The starting design is a 78-residue helical minibinder with an acidic run at one end and a cluster of arginines at the other. It has no reliably placed position on its target, Gp26 from Streptomyces phage phiC31. All structures and binding effects here are computed estimates, untested by experiment.

Target sequence: MPAPAQIFTQRDRLTLGAMGPKTQAAYVIISGWIATGRYGPGDKLPSERAMCEDLGIGRTALRQVLAKLVAEGILEVHQRSAYRVPSGMRISWVIEDHGANEATAPTIDSAAEALTAGVRSAYADEDTTTLAHILFNVVGPLRMKLVTDGRFEVERGRTWEAREGGIFVTLSPN

Starting binder sequence: DDDDDDDLRKAIAALLKILEKLAKKVGSPIAKYAVKQVKKFLKSDDDDSEDSLLAKLDYAKYAIEVVLTELRAQRRRR

The predicted pose of the binder on its target:
């Protein structure tokens, strides 16, 4: 079980810069497959052997890339080193007087960003003091609960809900 | 352990300094409010547990992102 300091260090540091040029290129290419939708939520990536052959890199280098993508939550590792794009999660929010919205997101961090962007958009025509209050006294606390309690529940296949001020958030497995 | 907590406290202080500089540059009500709220949250020293320090760090990082978003918005309007 990793110590809190180890988790913090990995979270705050980019390990990509430690990779050689071919390894970094492979990271960009594989990330691109997911970003462009060549492999979507729930899809299996090719076998390690096929990826090594197609990308022109060794197994050690490929595993380094795949481990980073798993650590970032972009991929999931399954038995026999089968790698999949996560099915992801649905996040929805209902804002009093501003309506409801939803998004799908592959990771908890991207779900938190979708919530923030959605709330900022909903309050775009409000005065700056109101927006600041919502961002720091409502969205901030909601994000903290989302990335801890919300992530915990969704990883176990359950729906999570929270309310702060006039915003109701639901997070569910996709 | 005690060294890790000191590193977290130093990181929090560094982020607050960055936030203050950035907020002064941006000058908007959101930026001023961000500094105020971060300082308020940092003063709520219920305990100095690692979980508390990590929460303070995450809050400071969030505040910086909010202010950076405001800065980008100002630049688009110019």
């Amino acid at each position: 079980m990793p110590a809190p300091a180890q988790i913090f260090t990995q979270r705050d540091r980019l390990t990509l810069g430690a990779m050689g040029p071919k390894t970094q290129a492979a990271y960009v290419i594989i990330s691109g497959w997911i970003a462009t939708g060549r492999y979507g939520p729930g899809d299996k990536l090719p076998s390690e052997r096929a990826m090594c052959e197609d990308l022109g890199i060794g197994r050690t280098a490929l595993r380094q890339v795949l481990a980073k993508l798993v650590a970032e939550g972009i991929l999931e590792v399954h038995q026999r080193s089968a790698y999949r794009v996560p099915s992801g999660m649905r996040i929805s929010w209902v804002i009093e007087d501003h309506g409801a919205n939803e998004a799908t997101a592959p990771t908890i961090d991207s779900a938190a960003e979708a919530l923030t962007a959605g709330v900022r958009s909903a309050y775009a025509d409000e005065d700056t003091t109101t927006l600041a209050h919502i961002l720091f006294n409502v969205v901030g606390p909601l994000r903290m609960k989302l990335v801890t309690d919300g992530r915990f529940e969704v990883e176990r296949g359950r729906t999570w809900e929270a309310r702060e001020g006039g915003i109701f958030v639901t997070l569910s497995p996709n | 352990d005690d060294d890790d907590d000191d590193d977290l406290r130093k990181a929090i202080a560094a982020l607050l300094k960055i936030l203050e500089k950035l907020a002064k540059k941006v000058g908007s009500p959101i930026a001023k409010y961000a500094v105020k709220q971060v300082k308020k949250f940092l003063k709520s020293d219920d305990d100095d547990s690692e979980d508390s320090l990590l929460a303070k760090l995450d809050y400071a990082k969030y505040a910086i992102e909010v202010v950076l978003t405001e800065l980008r918005a100002q630049r688009r309007r110019r």

Each variant is made from the best design so far, called the template, and compared with it. Mutations are always in the binder.

## Variant 1: Tyr33Phe

Does Tyr33Phe weaken the interaction between binder and target? No, the predicted interaction is essentially unaffected. The mutation removes a hydroxyl from helix 2 and keeps the aromatic ring. Neither version docks reliably enough to assign contacts, and the starting design remains the template.

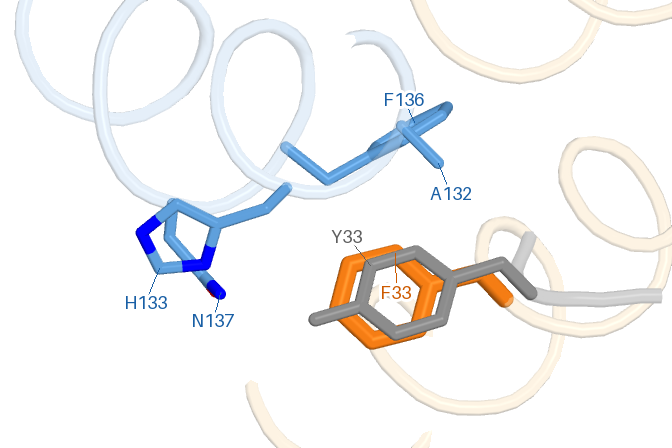
Tyr33Phe, with the old side chain in gray, the new one in orange, and target Ala132, His133, Phe136 and Asn137 in blue. In every panel, a dashed line is a polar contact in that particular model; only those that persist from model to model count as bonds in the text.

## Variant 2: Glu50Asp

Will the target be bound less tightly after Glu50Asp? No, it is predicted to be bound about equally tightly. This helix 3 side chain becomes one carbon shorter and keeps its negative charge. The binder's placement stays uncertain, and the mutation is not kept.

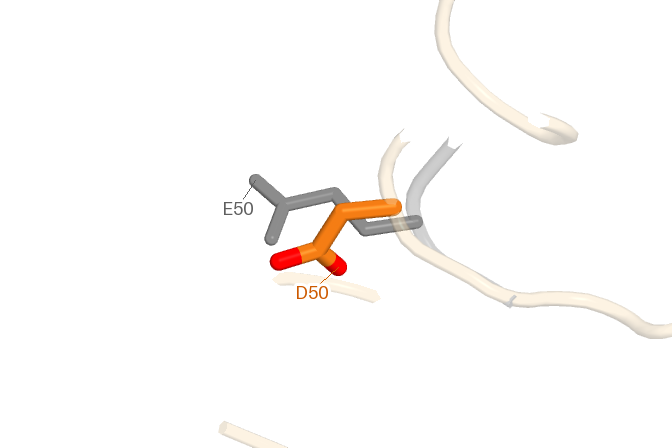
Glu50Asp, with the old binder laid onto the new pose and no target residue near enough to draw.

## Variant 3: Leu57Ile

Assume Leu57Ile is introduced. Is binding predicted to drop? No, it is predicted to stay about level. Isoleucine keeps the size and hydrophobic character of this helix 3 residue but branches closer to the backbone. No clear docking arrangement emerges, and the template is unchanged.

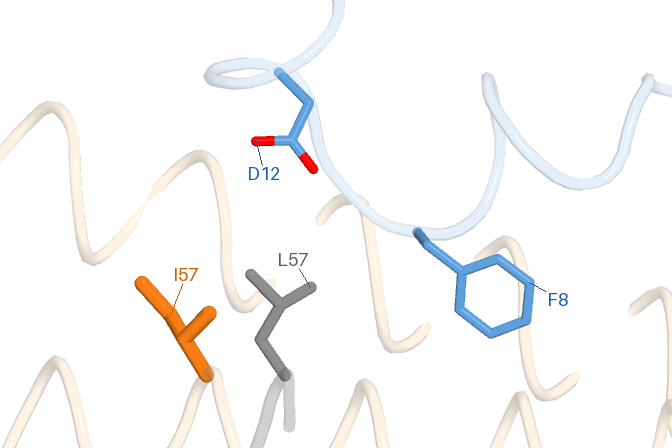
Leu57Ile, shown with target Phe8 and Asp12.

## Variant 4: Ile30Arg

What happens to affinity when Ile30Arg is introduced? Predicted affinity falls, so Ile30 stays. A compact hydrophobic side chain on helix 2 becomes long and positively charged. Such a charge would be costly to bury, but neither design is placed well enough to show whether that happens.

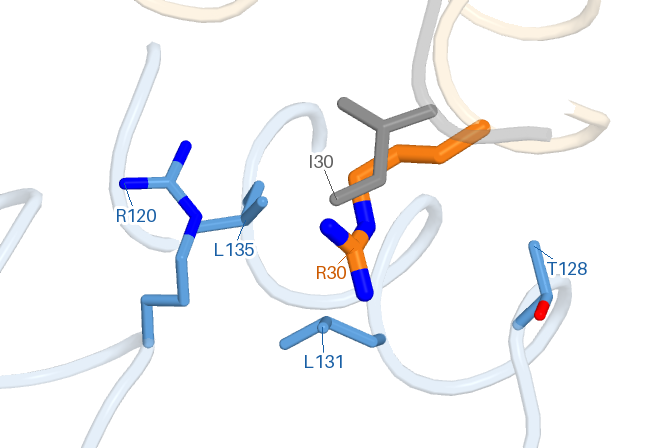
Ile30Arg, with the old binder overlaid on the new pose, alongside target Arg120, Thr128, Leu131 and Leu135.

## Variant 5: Ala63Leu

Does Ala63Leu affect how the binder holds the target? It seems to: modeled binding weakens, and the mutation is dropped. Leucine adds bulk where helix 3 has only a methyl group. Crowding is a possible cause, though there are no dependable contacts to confirm it.

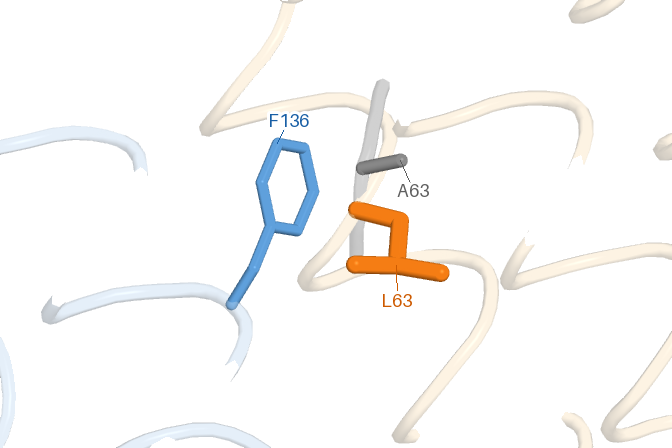
Ala63Leu, shown with target Phe136.

## Variant 6: Tyr62Thr

Does Tyr62Thr weaken the interaction? Yes, it is predicted to, and Tyr62 stays. A large aromatic side chain on helix 3 gives way to a small, branched one that is less suited to helices. Losing the ring's broad surface may matter, although docking is unresolved both before and after.

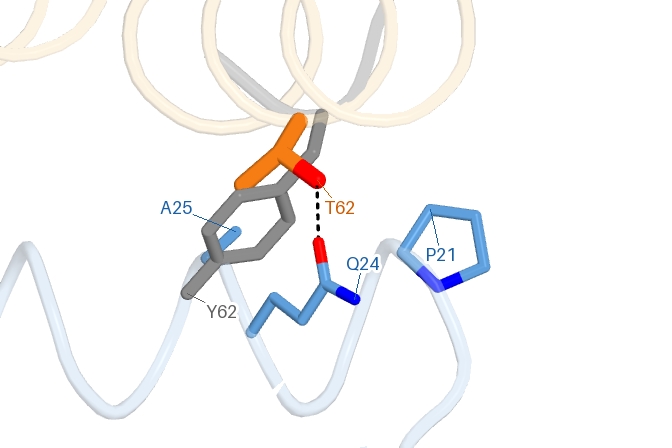
Tyr62Thr, with the old binder superimposed on the new pose, alongside target Pro21, Gln24 and Ala25.

## Variant 7: Ala63Asp

Will the target be bound less tightly after Ala63Asp? Yes, looser binding is predicted, again without a settled position on the target. Both a hydrophobic and an acidic replacement now fare worse at this helix 3 site, which suggests that it suits a small, helix-favoring residue. The template keeps alanine.

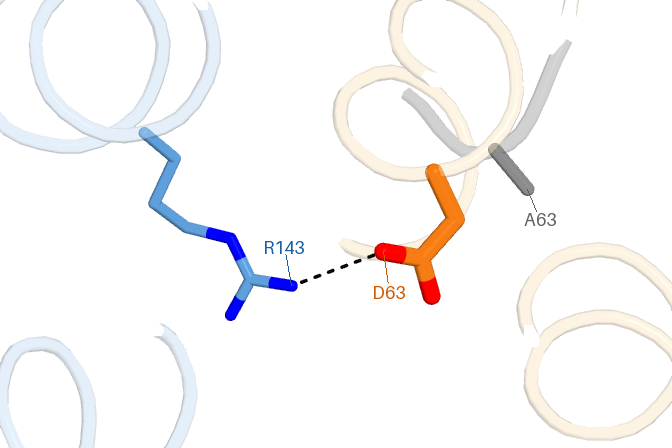
Ala63Asp and target Arg143, with the old binder laid onto the new pose.

## Variant 8: Ala34Met

Suppose Ala34Met is introduced. Is binding expected to drop? Yes, it is expected to drop, so the template stands. Methionine puts a long, flexible side chain on helix 2. There may be too little room for it, but the binder's placement is too uncertain to tell.

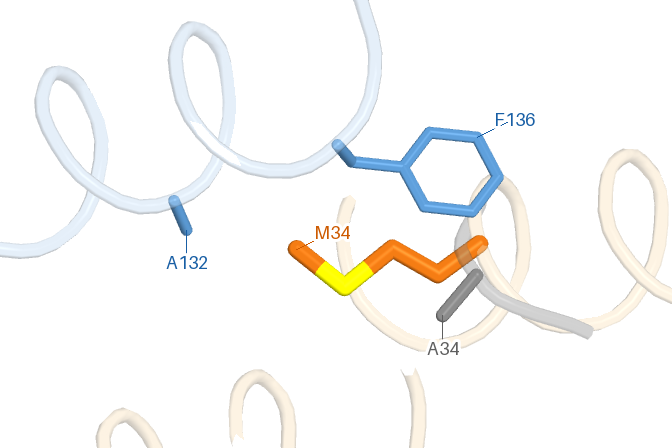
Ala34Met, with the old binder overlaid on the new pose, alongside target Ala132 and Phe136.

## Variant 9: Val66Ile

What happens to affinity with Val66Ile? Predicted affinity rises. For the first time the binder takes up a well-defined position, with Ile66 on helix 3 resting against target Leu135 and Phe136.

Isoleucine keeps valine's branching and adds one carbon. That extra reach plausibly improves the fit against these two hydrophobic residues on a target helix. This variant becomes the template.

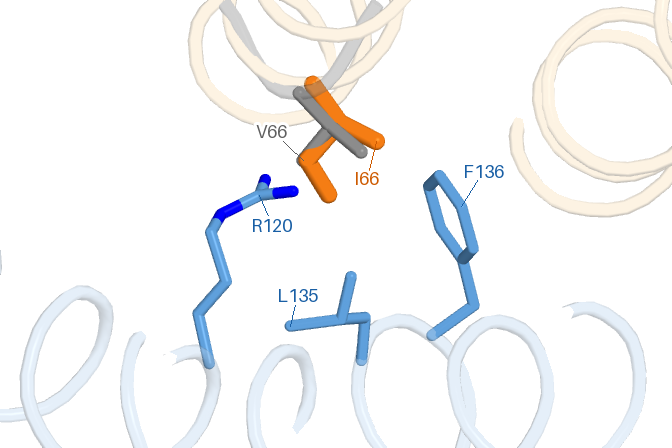
Val66Ile, shown with target Arg120, Leu135 and Phe136.

## Variant 10: Lys61Met

Does Lys61Met make a difference to binding? It appears to: predicted binding weakens. Lys61 on helix 3 has no consistent contact with the target, yet replacing it with uncharged methionine leaves the docking uncertain again. No lost contact of the lysine explains this, and the mutation is discarded.

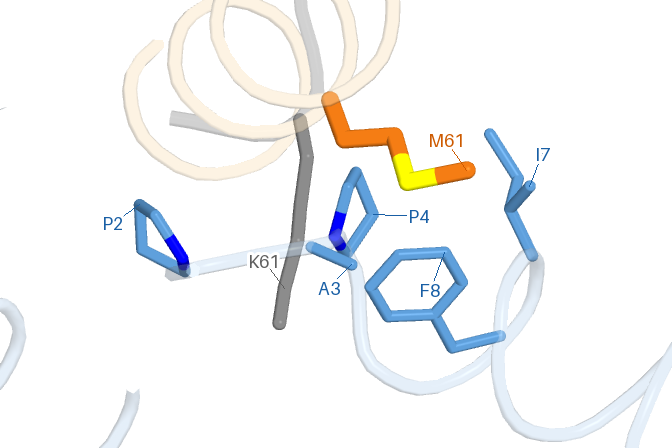
Lys61Met, shown with target Pro2, Ala3, Pro4, Ile7 and Phe8.

## Variant 11: Phe41Ala + Tyr62Ala

Does Phe41Ala + Tyr62Ala weaken the interaction? Yes, the predicted interaction is far weaker. In the template, Phe41 on helix 2 lies against target Met144. Tyr62 on helix 3 covers target Thr116, Leu135, Val139, Gly140 and Arg143, and forms a hydrogen bond to the backbone of Leu135.

With both cut back to alanine, the binder no longer docks in a defined way. The loss of so much packing surface is the likely cause, but this variant cannot separate the two rings' contributions. Both stay in the template.

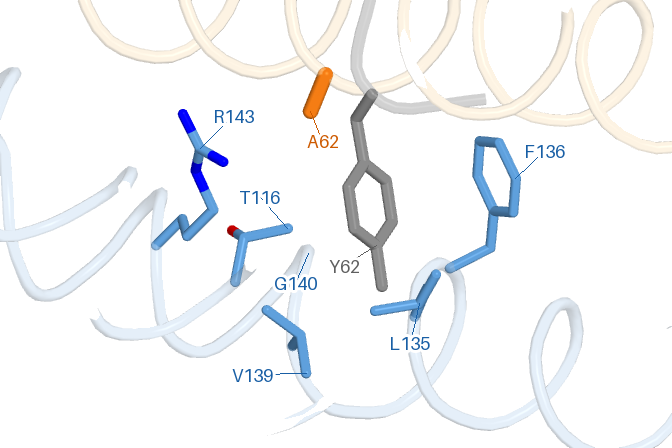
Tyr62Ala, shown with target Thr116, Leu135, Phe136, Val139, Gly140 and Arg143.

## Variant 12: Gln37Met + Ser49Thr

Will the target be bound less tightly after Gln37Met + Ser49Thr? No, it is predicted to be bound far more tightly. Gln37 on helix 2 touches target Phe136 and hydrogen-bonds to Asn137, whereas Met37 keeps only the Phe136 contact. Binder position 49 lies in a loop and makes no lasting contact as either serine or threonine. Elsewhere, binder Asp51 gains contact with target Thr148, and binder Ala63 loses contact with Phe136.

Methionine's nonpolar, sulfur-containing chain may suit the aromatic ring well enough to outweigh the lost hydrogen bond. The loop mutation could also act indirectly, so neither can be credited alone. Both join Ile66 in the template.

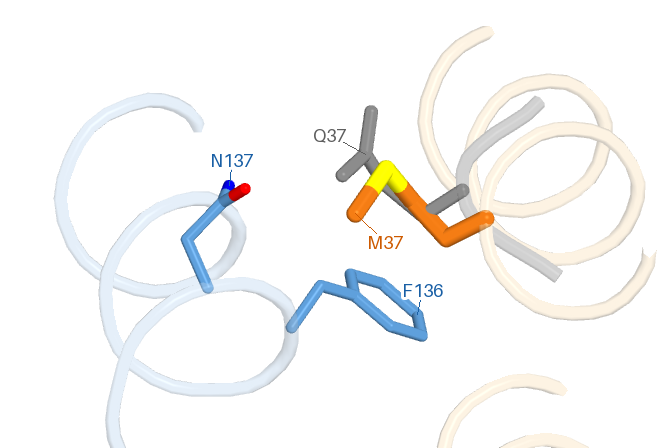
Gln37Met, shown with target Phe136 and Asn137.

## Variant 13: Ile30Tyr

Assume Ile30Tyr is introduced. Is binding predicted to drop? Yes, it is predicted to drop. Ile30 on helix 2 sits against target Ala132. Tyrosine also reaches Thr128 and Phe136, and the binder shifts on the target.

Touching more residues need not mean fitting better. Since arginine also fares worse here, the site seems to prefer a compact hydrophobic side chain. Ile30 is retained.

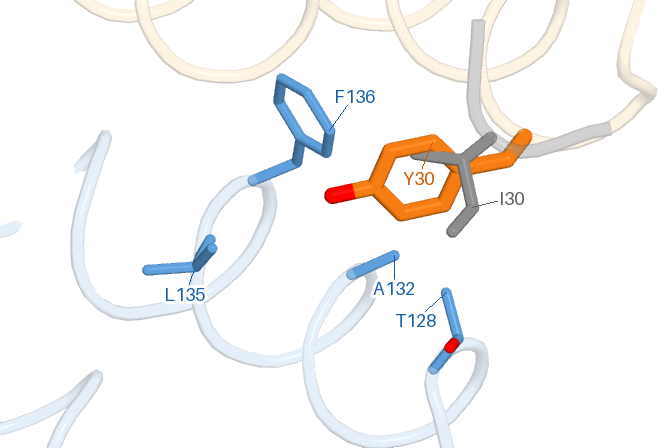
Ile30Tyr, shown with target Thr128, Ala132, Leu135 and Phe136.

## Variant 14: Asp58Ile

What happens to affinity when the binder carries Asp58Ile? Computed affinity falls. Asp58 on helix 3 forms a salt bridge with target Arg143 and touches Val147, although it also lies near the like charge of target Asp109. Isoleucine cannot form the bridge and settles against target Met144 and Val147.

The binder moves, and its Pro29, Ile30 and Tyr33 gain contacts with target Thr128, Leu131 and His133, respectively. Its Asp51, Ala55 and Tyr62 lose theirs with Thr148, Met144 and Thr116. The new packing apparently does not repay the loss of the charge pair, and Asp58 stays.

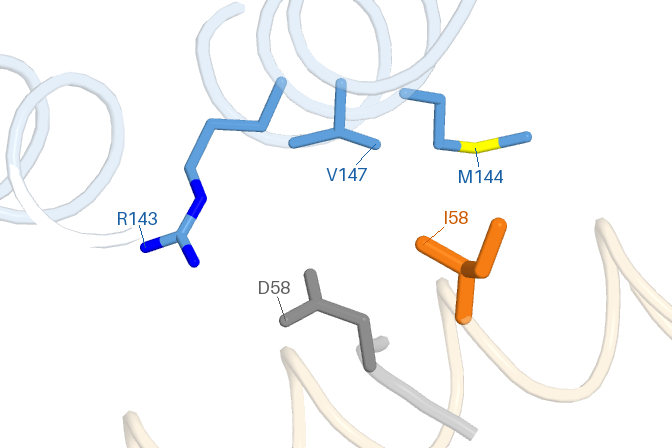
Asp58Ile, shown with target Arg143, Met144 and Val147.

## Variant 15: Ala55Met + Glu65Arg

Does Ala55Met + Glu65Arg affect binding? It seems to: modeled binding weakens. Both positions are on helix 3. Ala55 touches target Met144, while Met55 extends to Phe8 and Thr148 as well. Glu65 has no regular partner, whereas Arg65 makes a salt bridge with target Asp109, hydrogen-bonds to Ser31 and touches Glu113. It also approaches the positive charge of target Arg143.

As the binder shifts, its Ile30 meets target Leu131 and its Tyr62 meets Phe136. However, binder Asp51 and Asp58 part from Thr148 and Val147, and binder Tyr59 loses its hydrogen bond to the Phe136 backbone. Repulsion or displacement may outweigh the gains, but neither mutation can be blamed alone. Neither is kept.

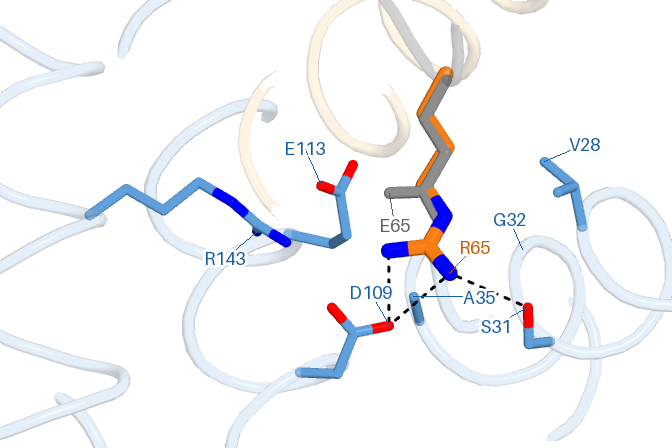
Glu65Arg, with the old binder laid onto the new pose, among target residues including Ser31, Asp109, Glu113 and Arg143.

## Variant 16: Lys56Arg

Does Lys56Arg weaken the interaction? No, the predicted interaction is about the same. Both side chains are positively charged, and from this helix 3 position each only grazes target Met144. The binder shifts and its Tyr59 gains packing against target Phe136, with no evident benefit. The template keeps lysine.

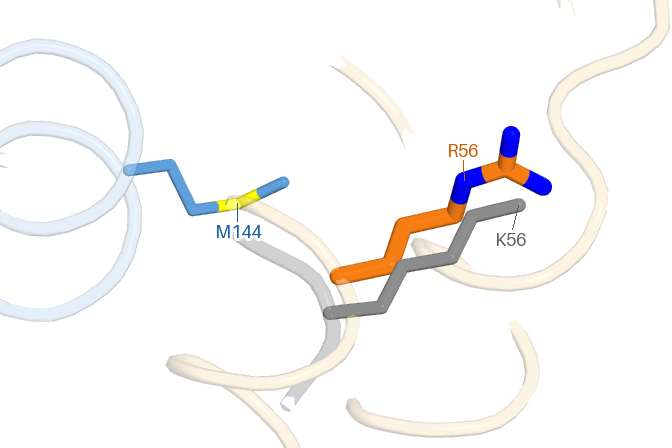
Lys56Arg, shown with target Met144.

## Variant 17: Asp58Ala

Will the target be bound less tightly after Asp58Ala? Yes, far less tightly, according to the prediction. Alanine gives up both the salt bridge to target Arg143 and the contact with Val147, and finds no stable partner. The binder repositions much as it does with isoleucine: its Pro29, Ile30 and Tyr33 reach target Thr128, Leu131 and His133, while its Asp51 and Ala55 leave Thr148 and Met144.

Both replacements remove the charge and both fare worse, which points to the salt bridge as important. Isoleucine may lose less because it still supplies some packing. Asp58 remains in the template.

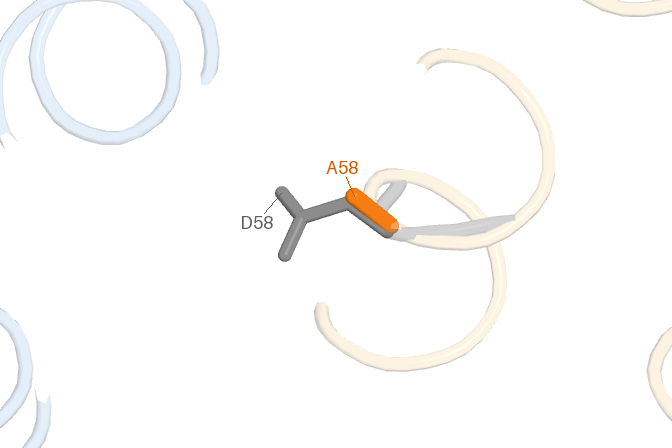
Asp58Ala, with the old binder overlaid on the new pose and no target residue close enough to show.

## Variant 18: Tyr62Phe

Suppose Tyr62Phe is introduced. Is binding predicted to drop? No, it is predicted to rise. This helix 3 residue loses its hydroxyl and its hydrogen bond to the backbone of target Leu135. The binder shifts, and the ring keeps its contacts with target Thr116, Leu135, Val139, Gly140 and Arg143 while adding Phe136.

A buried hydroxyl must shed water, and a hydrogen bond does not always repay that cost. Together with the poorer results for threonine and the double alanine variant, this suggests that the ring is what this largely nonpolar site needs. Phe62 is carried forward.

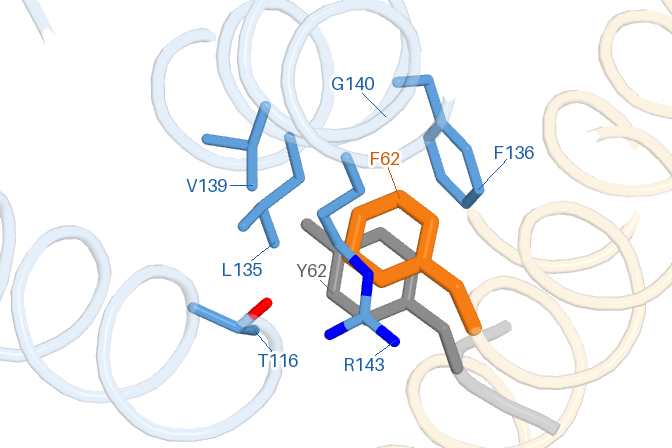
Tyr62Phe, shown with target Thr116, Leu135, Phe136, Val139, Gly140 and Arg143.

## What the predictions favor

The best design overall carries Gln37Met + Ser49Thr + Tyr62Phe + Val66Ile. It has a confidently modeled interface and is predicted to bind far better than the starting design.

Final binder sequence: DDDDDDDLRKAIAALLKILEKLAKKVGSPIAKYAVKMVKKFLKSDDDDTEDSLLAKLDYAKFAIEIVLTELRAQRRRR

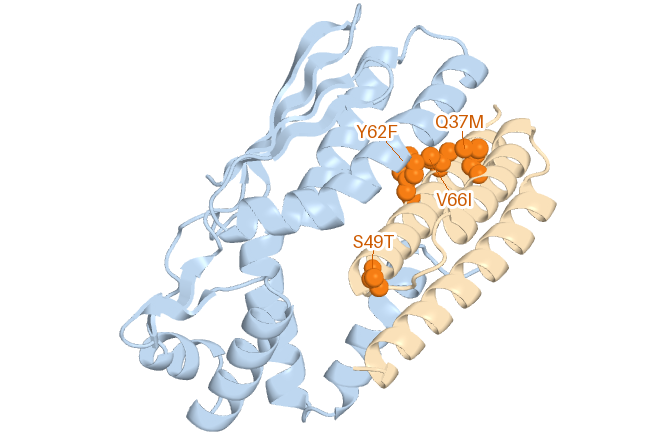
The whole final complex, with the target in pale blue, the binder in pale orange and the side chains that differ from the start as orange spheres.

The predictions favor a binder that lays helices 2 and 3 against a mostly hydrophobic, helical stretch of the target from Ala132 to Thr148. Target Phe136 is central, surrounded by binder Tyr33, Ala34, Met37, Phe62 and Ile66. The preferred side chains are a ring without a hydroxyl at 62, isoleucine at 66 and methionine at 37, the last tested only together with Thr49.

Further along, binder Phe41, Ala55 and Tyr59 gather around target Met144, and binder Asp51 meets Thr148. Among the polar contacts, the best supported is aspartate at 58 paired with target Arg143. Binder Tyr33 and Tyr59 add hydrogen bonds to target Asn137 and the Phe136 backbone.

The predictions also favor keeping compact Ile30, small alanines at 34 and 63, and Lys61 despite its lack of a regular partner. They argue against stripping the rings from 41 and 62 together, removing the charge at 58, or combining Met55 with Arg65, where new contacts come at the expense of existing ones.